A tryptophan on a beta strand, with a second tryptophan nearby and charged residues around it, marks this site on a DUF4352 domain-containing protein from unclassified Halobacteriales. The binder is a helical miniprotein of 84 residues. Every structure and outcome here comes from computation, and none has been measured in an assay.

Target sequence: MHRRALLAGLSTALTASLAGCGGDGNGDGDGGGEESGTPESESGTPTPAETETPTETATPADAETPTETPTPASADGETSFTHDVGETFTVGEEGKQVTYRIIELTRADQIGSEVNFSEADGTYLIVTLEVTNPRSEAVEFPRLNFRLLTDDGAWQRFDREPSQKVNSDDRIDVEHIGDATIEPGTSALGTVVFDVDPEKSQRLWITPTGEAEMPEHFVPVGDLSEIEELGGY

Starting binder: MQRREAERLRRELRERLEEYGGRATPEDIAEDYLFLKRRGFGGKNLEQYRRSQKFRKITLEQLEELMELAKELDRARRQLRRRQ

The two are predicted to dock like this:
Amino acid sequence: MHRRALLAGLSTALTASLAGCGGDGNGDGDGGGEESGTPESESGTPTPAETETPTETATPADAETPTETPTPASADGETSFTHDVGETFTVGEEGKQVTYRIIELTRADQIGSEVNFSEADGTYLIVTLEVTNPRSEAVEFPRLNFRLLTDDGAWQRFDREPSQKVNSDDRIDVEHIGDATIEPGTSALGTVVFDVDPEKSQRLWITPTGEAEMPEHFVPVGDLSEIEELGGY
Amino acid sequence: MQRREAERLRRELRERLEEYGGRATPEDIAEDYLFLKRRGFGGKNLEQYRRSQKFRKITLEQLEELMELAKELDRARRQLRRRQ
């Protein structure tokens, strides 16, 4: 007997819910929806208290100092895994996992709008991916753990400027994911961009977020000349 | 206070980065320090890092000093976050 639920849904679109809940609509501007149930938990209450007396709460918060090694990969010595584009895989130890799926690799020589764009020094490798947070708390996109490794041992982070300019590029349907916060049990879809030497071989290099020794994960990029180039504006 | 120390360390990092070349910001170096900390600071890892950042010139000793500044900055910032 759920006829009631149906009726209730209509009025909500009216926004009252939006404005009313957000505690402070803290428009962190972050994609809205800022109200959902956690607002008050930790709103920066008393703004400034930074003059606090030290006392150290500076605790080495390692709650779970190595009790067990639930990590099967540690037992394998130097374990690493290689995945194909399209494959879903999970990285990290229990409680610290992140799940990835590299959806598409494309390339471009410039990114952004026709009037405000960045040009690559080499070529832009555009990585479209889905990241799933299996944890019970929100997780920021793990920028420290998502890199590109070149066959000569060099590595790089994604390049912030072209990555952010994805958001104004009409050829790309998803936004930059590098600044995203991923809510518990949900997924985020987006892009990161690397300015790469097209003459070198690269692999995506994805490492665990936790402290335990866990396998590292790789996704080969393949021959850049065979990667589909974004169309023109 | 720790905020002022963090800002001072950040400025020192920027000054060194301008001298050594490359495109890294102090924030990039601080993040890279965390990554290297997990993998170890052995000479092979630092050399790979040096190439990755495309410094115009930097000695390994200078790079180690850069990493020490990043370590101190990380420490200062963690202390700031805990007081919240």

The binder's second helix lies across the target's Trp155 and Trp205, with Phe35 against both rings, while its Asp28, Glu31 and Asp32 pair with target arginines. The third helix and the following loop run beside Trp155. Each variant carries one binder substitution and is compared with the template, the best design up to that point.

Arg83Gln changes the end of the binder's fourth helix, where the arginine has no steady contact with the target. In silico, affinity is on par with the template. The pose shifts, but glutamine finds no partner either, so the charge here seems dispensable.

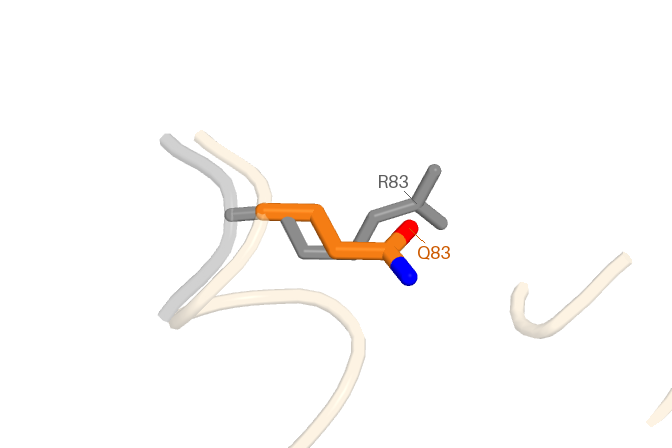
Arg83Gln, with no target residue close enough to draw; in the close-ups the old side chain is gray, the new one orange and the target blue. In every panel, a dashed line is a polar contact in that particular model; the text goes by what most predictions agree on, which may be fewer bonds.

Arg39Thr shortens a second-helix residue that rests on the target's Trp205 and forms a salt bridge with Glu216. The target is predicted to be engaged about as well as before. Threonine makes no lasting contact, and the binder's Ser52 stops packing against Trp155. The contacts do not explain why these losses cost so little.

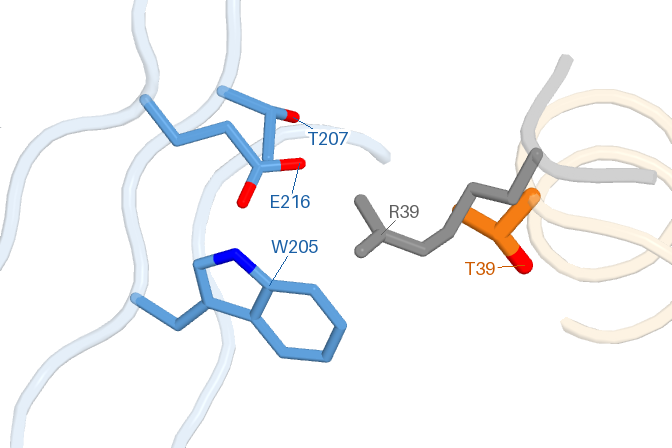
Arg39Thr, with the target's Trp205, Thr207 and Glu216.

Arg3Lys swaps one positive side chain for another in the first helix, at a position with no regular target partner. Modelled binding stays level. The pose moves somewhat, and lysine likewise stays out of the interface, which probably accounts for the tolerance.

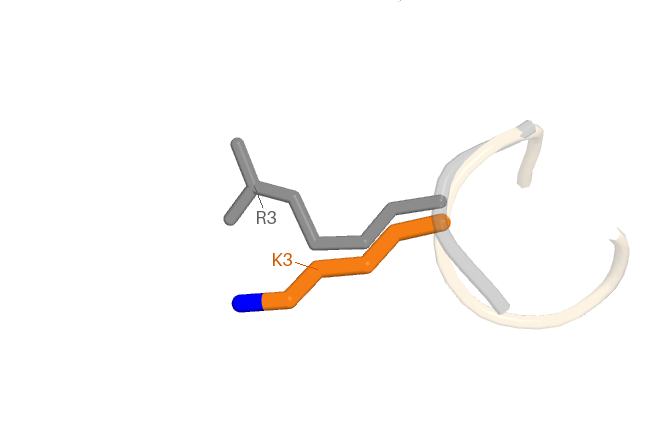
Arg3Lys, with no target residue near enough to show.

Tyr49Leu replaces a third-helix ring that lies against the target's Trp155. Binding-wise, the variant is predicted to be essentially unchanged. Leucine also packs on the tryptophan, so an aliphatic side chain apparently serves. In the shifted pose, the binder's Ser52 loses Trp155, its Gln53 trades the target's Arg157 for Asp195, and its Glu31 picks up Arg157. Tyrosine is kept.

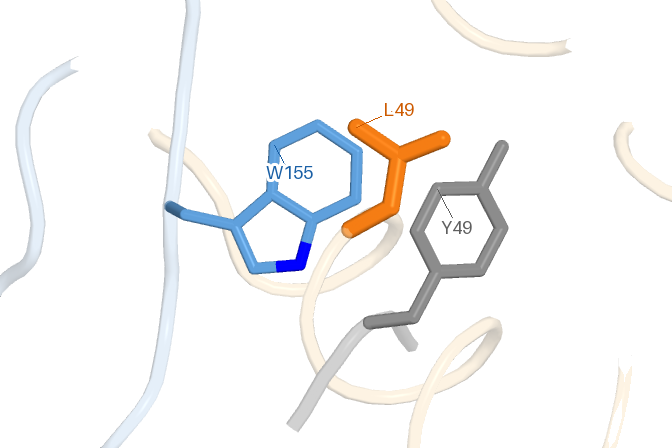
Tyr49Leu beside the target's Trp155.

Arg83Lys returns to the unengaged arginine in the fourth helix, this time preserving the charge. Computed affinity matches the template's. Lysine forms no steady contact, and together with the glutamine result this suggests that the position has little bearing on recognition.

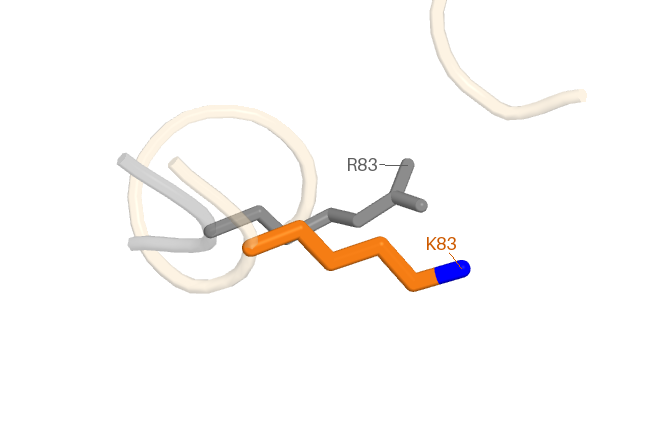
Arg83Lys, with no target residue within drawing range.

Glu31Arg reverses the charge of a second-helix residue that pairs with the target's Arg143 and leans on Leu144. The target is predicted to be engaged far worse than by the template. The variant cannot be placed with confidence, so its contacts are unknown. A likely cause is that a salt bridge gives way to repulsion in an arginine-rich patch.

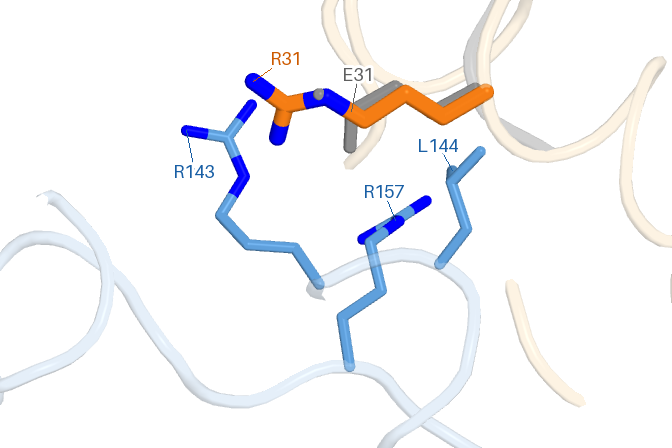
Glu31Arg laid onto the template's pose, with the target's Arg143, Leu144 and Arg157.

Gln48Gly removes a third-helix side chain that sits against the target's Gly153. Predicted binding rises sharply. The binder adopts a different pose, in which Gly48 forms a backbone-to-backbone hydrogen bond with Trp155. Glycine usually destabilizes a helix, but here the lack of a side chain plausibly lets the main chain approach the target's strand. This variant becomes the template, and the binder's Arg23, Arg38 and Lys54 have a new set of contacts in its pose.

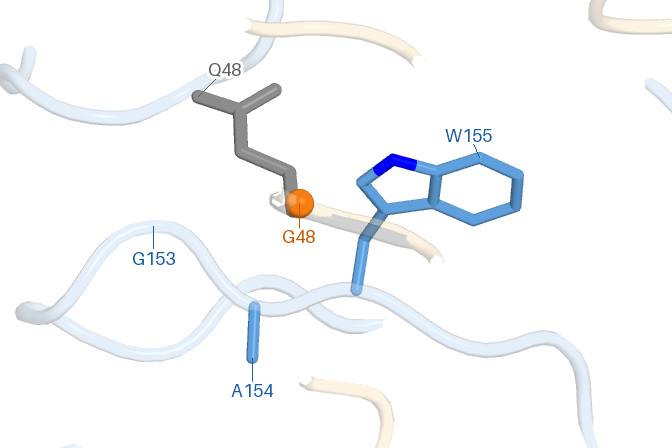
Gln48Gly, with the target's Gly153, Ala154 and Trp155.

Arg38Ala truncates a second-helix arginine that now hydrogen-bonds to the target's backbone at Pro208, Thr209 and Gly210. The variant's modelled binding is severely impaired. Alanine holds no contact, and the binder settles in another pose. A long hydrogen-bond donor reaching this loop's carbonyls probably helps fix the helix in place.

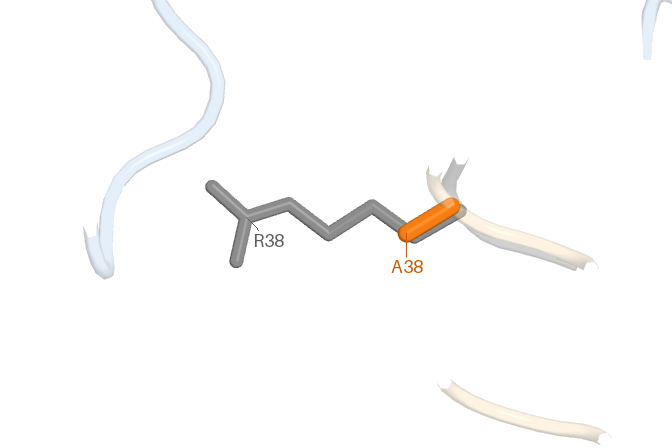
Arg38Ala, with no target residue close enough to appear.

Arg38Pro takes away the same bonds to the target's loop and puts proline in a helix. In silico, affinity falls far below the template's. No reliable pose emerges. Proline may distort the helix, although the alanine result suggests that losing the arginine is damaging enough.

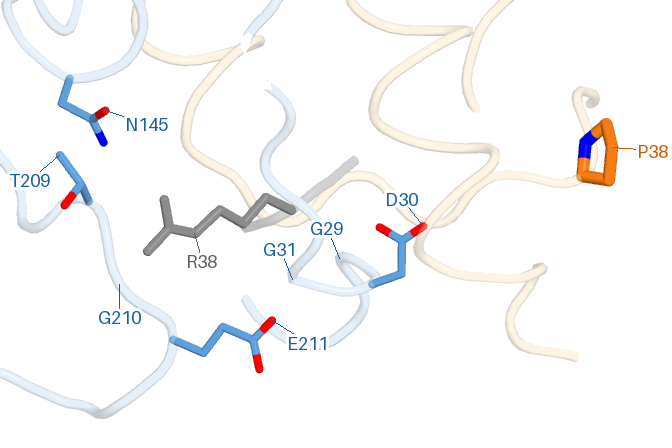
Arg38Pro laid onto the template's pose, with nearby target residues including Asn145, Thr209, Gly210 and Glu211.

Lys54Ala alters the loop after the third helix, where lysine hydrogen-bonds to the backbone of the target's Arg157 and Phe158 and lies against Asp159. The model has the target engaged much more weakly. Alanine keeps none of these contacts, and the pose changes. The lysine's amino group presumably anchors this end of the interface, helped by the neighboring negative charge.

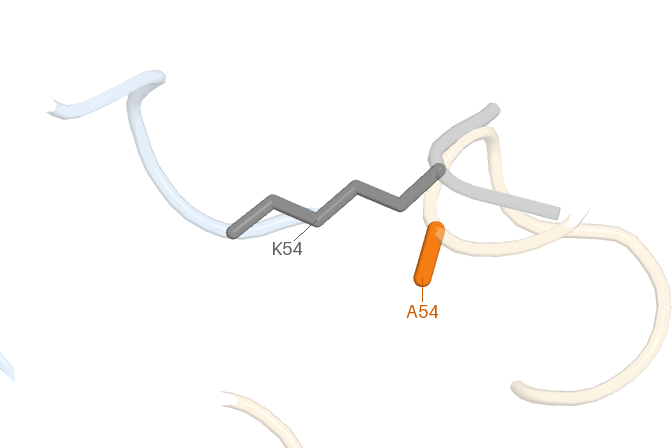
Lys54Ala, with no target residue near enough to draw.

Arg23Lys is a conservative change in the loop before the second helix. In the template, this arginine forms salt bridges with the target's Asp121, Asp159 and Asp195, packs against Asp195, and hydrogen-bonds to its backbone and to Gln156. Computed binding drops steeply. In a different pose, lysine retains only the Asp121 bridge. Charge alone seems insufficient, since arginine's broad guanidinium group can serve several acceptors more readily than lysine's amino group.

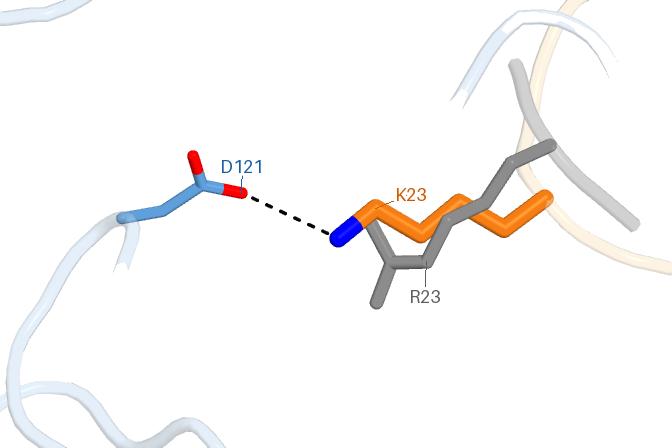
Arg23Lys, with the target's Asp121.

Lys54Tyr puts an aromatic ring in place of the lysine that binds the target's backbone at Arg157 and Phe158. Predicted binding is badly impaired. The binder docks differently, with tyrosine resting on Arg157 and bonding to its backbone, but without the Phe158 and Asp159 contacts. Taken with alanine, this suggests a need for a flexible, positive donor that bulk cannot meet.

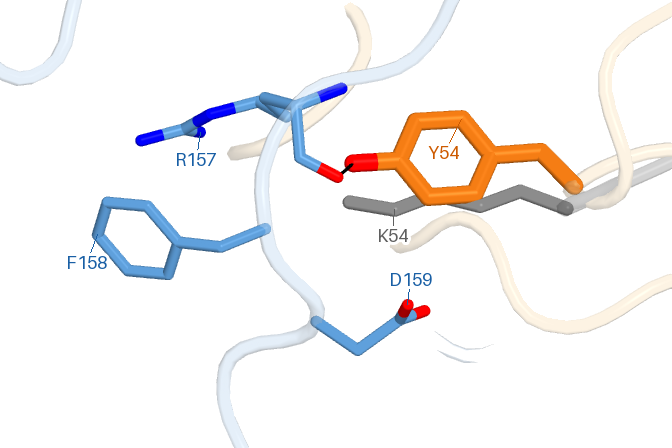
Lys54Tyr, with the target's Arg157, Phe158 and Asp159.

Asn45Leu changes a third-helix residue that hydrogen-bonds through its backbone to the target's Trp155. In silico, affinity improves over the template. Leucine preserves that bond and adds packing against both Trp155 and Trp205, while the pose shifts and the binder's Arg39 leaves Trp205. A nonpolar side chain likely covers these rings better than asparagine's amide. The substitution joins Gly48 in the template.

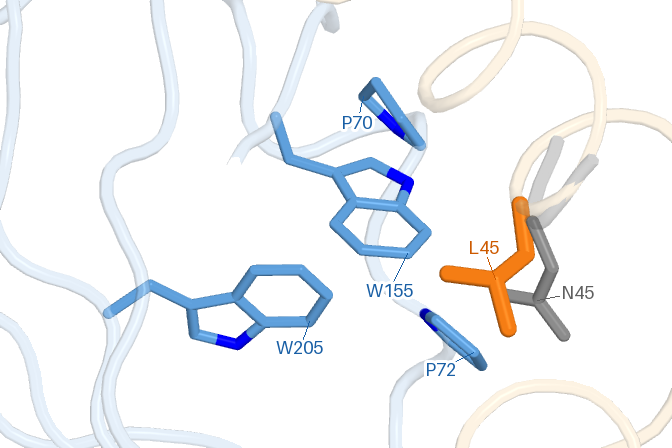
Asn45Leu, with the target's Pro70, Pro72, Trp155 and Trp205.

Arg23Asn puts a short, neutral side chain where arginine still bridges the target's Asp121, Asp159 and Asp195. The target is predicted to be held far less well. Asparagine manages only a hydrogen bond to Asp195. As the pose shifts, the binder's Gln53 meets Asp195 and its Lys54 pairs with Asp159, without making up the loss. As with lysine, the replacement apparently cannot span the acidic cluster.

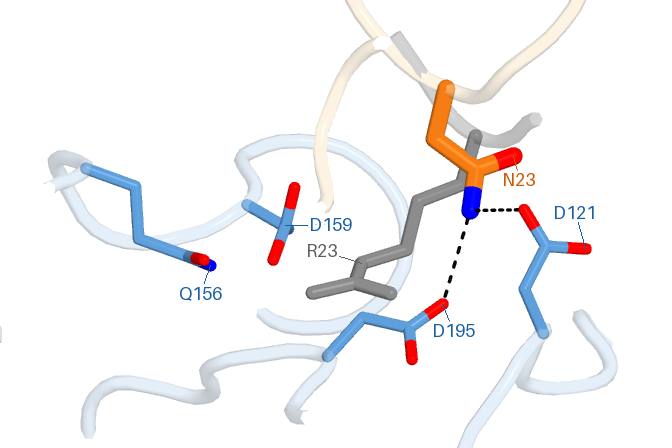
Arg23Asn, with the target's Asp121, Gln156, Asp159 and Asp195.

Arg39Tyr replaces an arginine whose remaining contact is the salt bridge to the target's Glu216. Modelled binding drops markedly. The pose shifts, and tyrosine only grazes Asn145, Thr207 and Pro208. Threonine also gave up the bridge with little effect, so the ring may fit poorly, or the bridge may matter more in the present pose. Because the templates differ, these explanations cannot be separated.

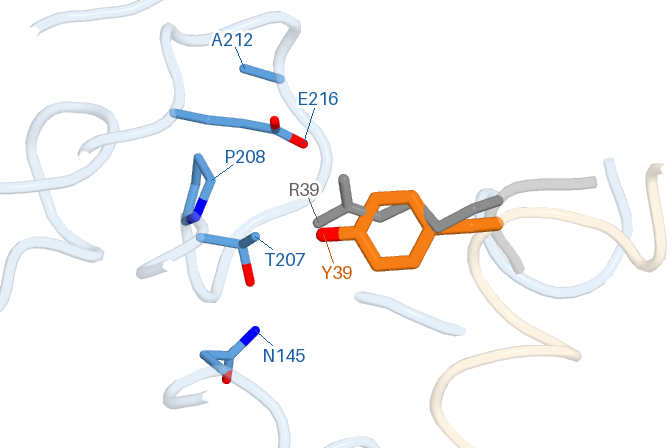
Arg39Tyr, with the target's Asn145, Thr207, Pro208, Ala212 and Glu216.

The best design overall is Asn45Leu + Gln48Gly. It is predicted to bind far better than the starting binder, and its interface is modelled with confidence.

Final binder: MQRREAERLRRELRERLEEYGGRATPEDIAEDYLFLKRRGFGGKLLEGYRRSQKFRKITLEQLEELMELAKELDRARRQLRRRQ

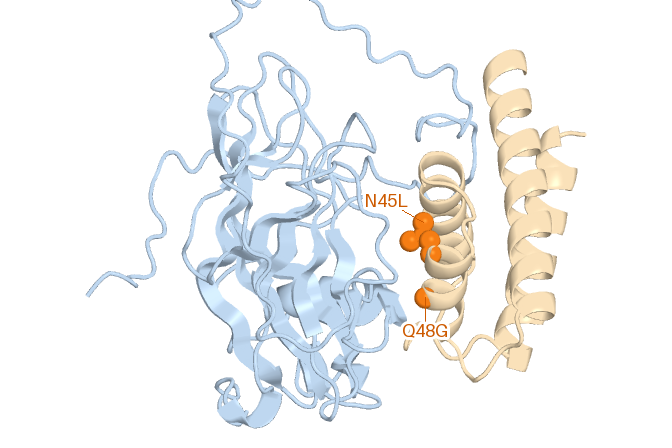
The final complex, with the target pale blue, the binder pale orange and the substituted positions, Leu45 and Gly48, as orange spheres.

The predictions favor a binder that covers the target's Trp155 and Trp205 with nonpolar side chains and brings its own backbone up to Trp155. That means leucine at binder position 45 and glycine at 48. Phe35 and Leu36 share in the packing but were never varied, and leucine could replace Tyr49 in the starting design.

Around this core, the models favor arginine at binder position 23 for the target's aspartate cluster, arginine at 38 for the backbone near Gly210, and lysine at 54 for the backbone of Arg157 and Phe158. An acidic residue at 31, alongside the untested Asp28 and Asp32, suits the target's arginines, and arginine is the safest choice at 39. The predictions argue against positive charge at 31, alanine or proline at 38, tyrosine at 39, alanine or tyrosine at 54, and even lysine at 23. Binder positions 3 and 83 appear to matter little.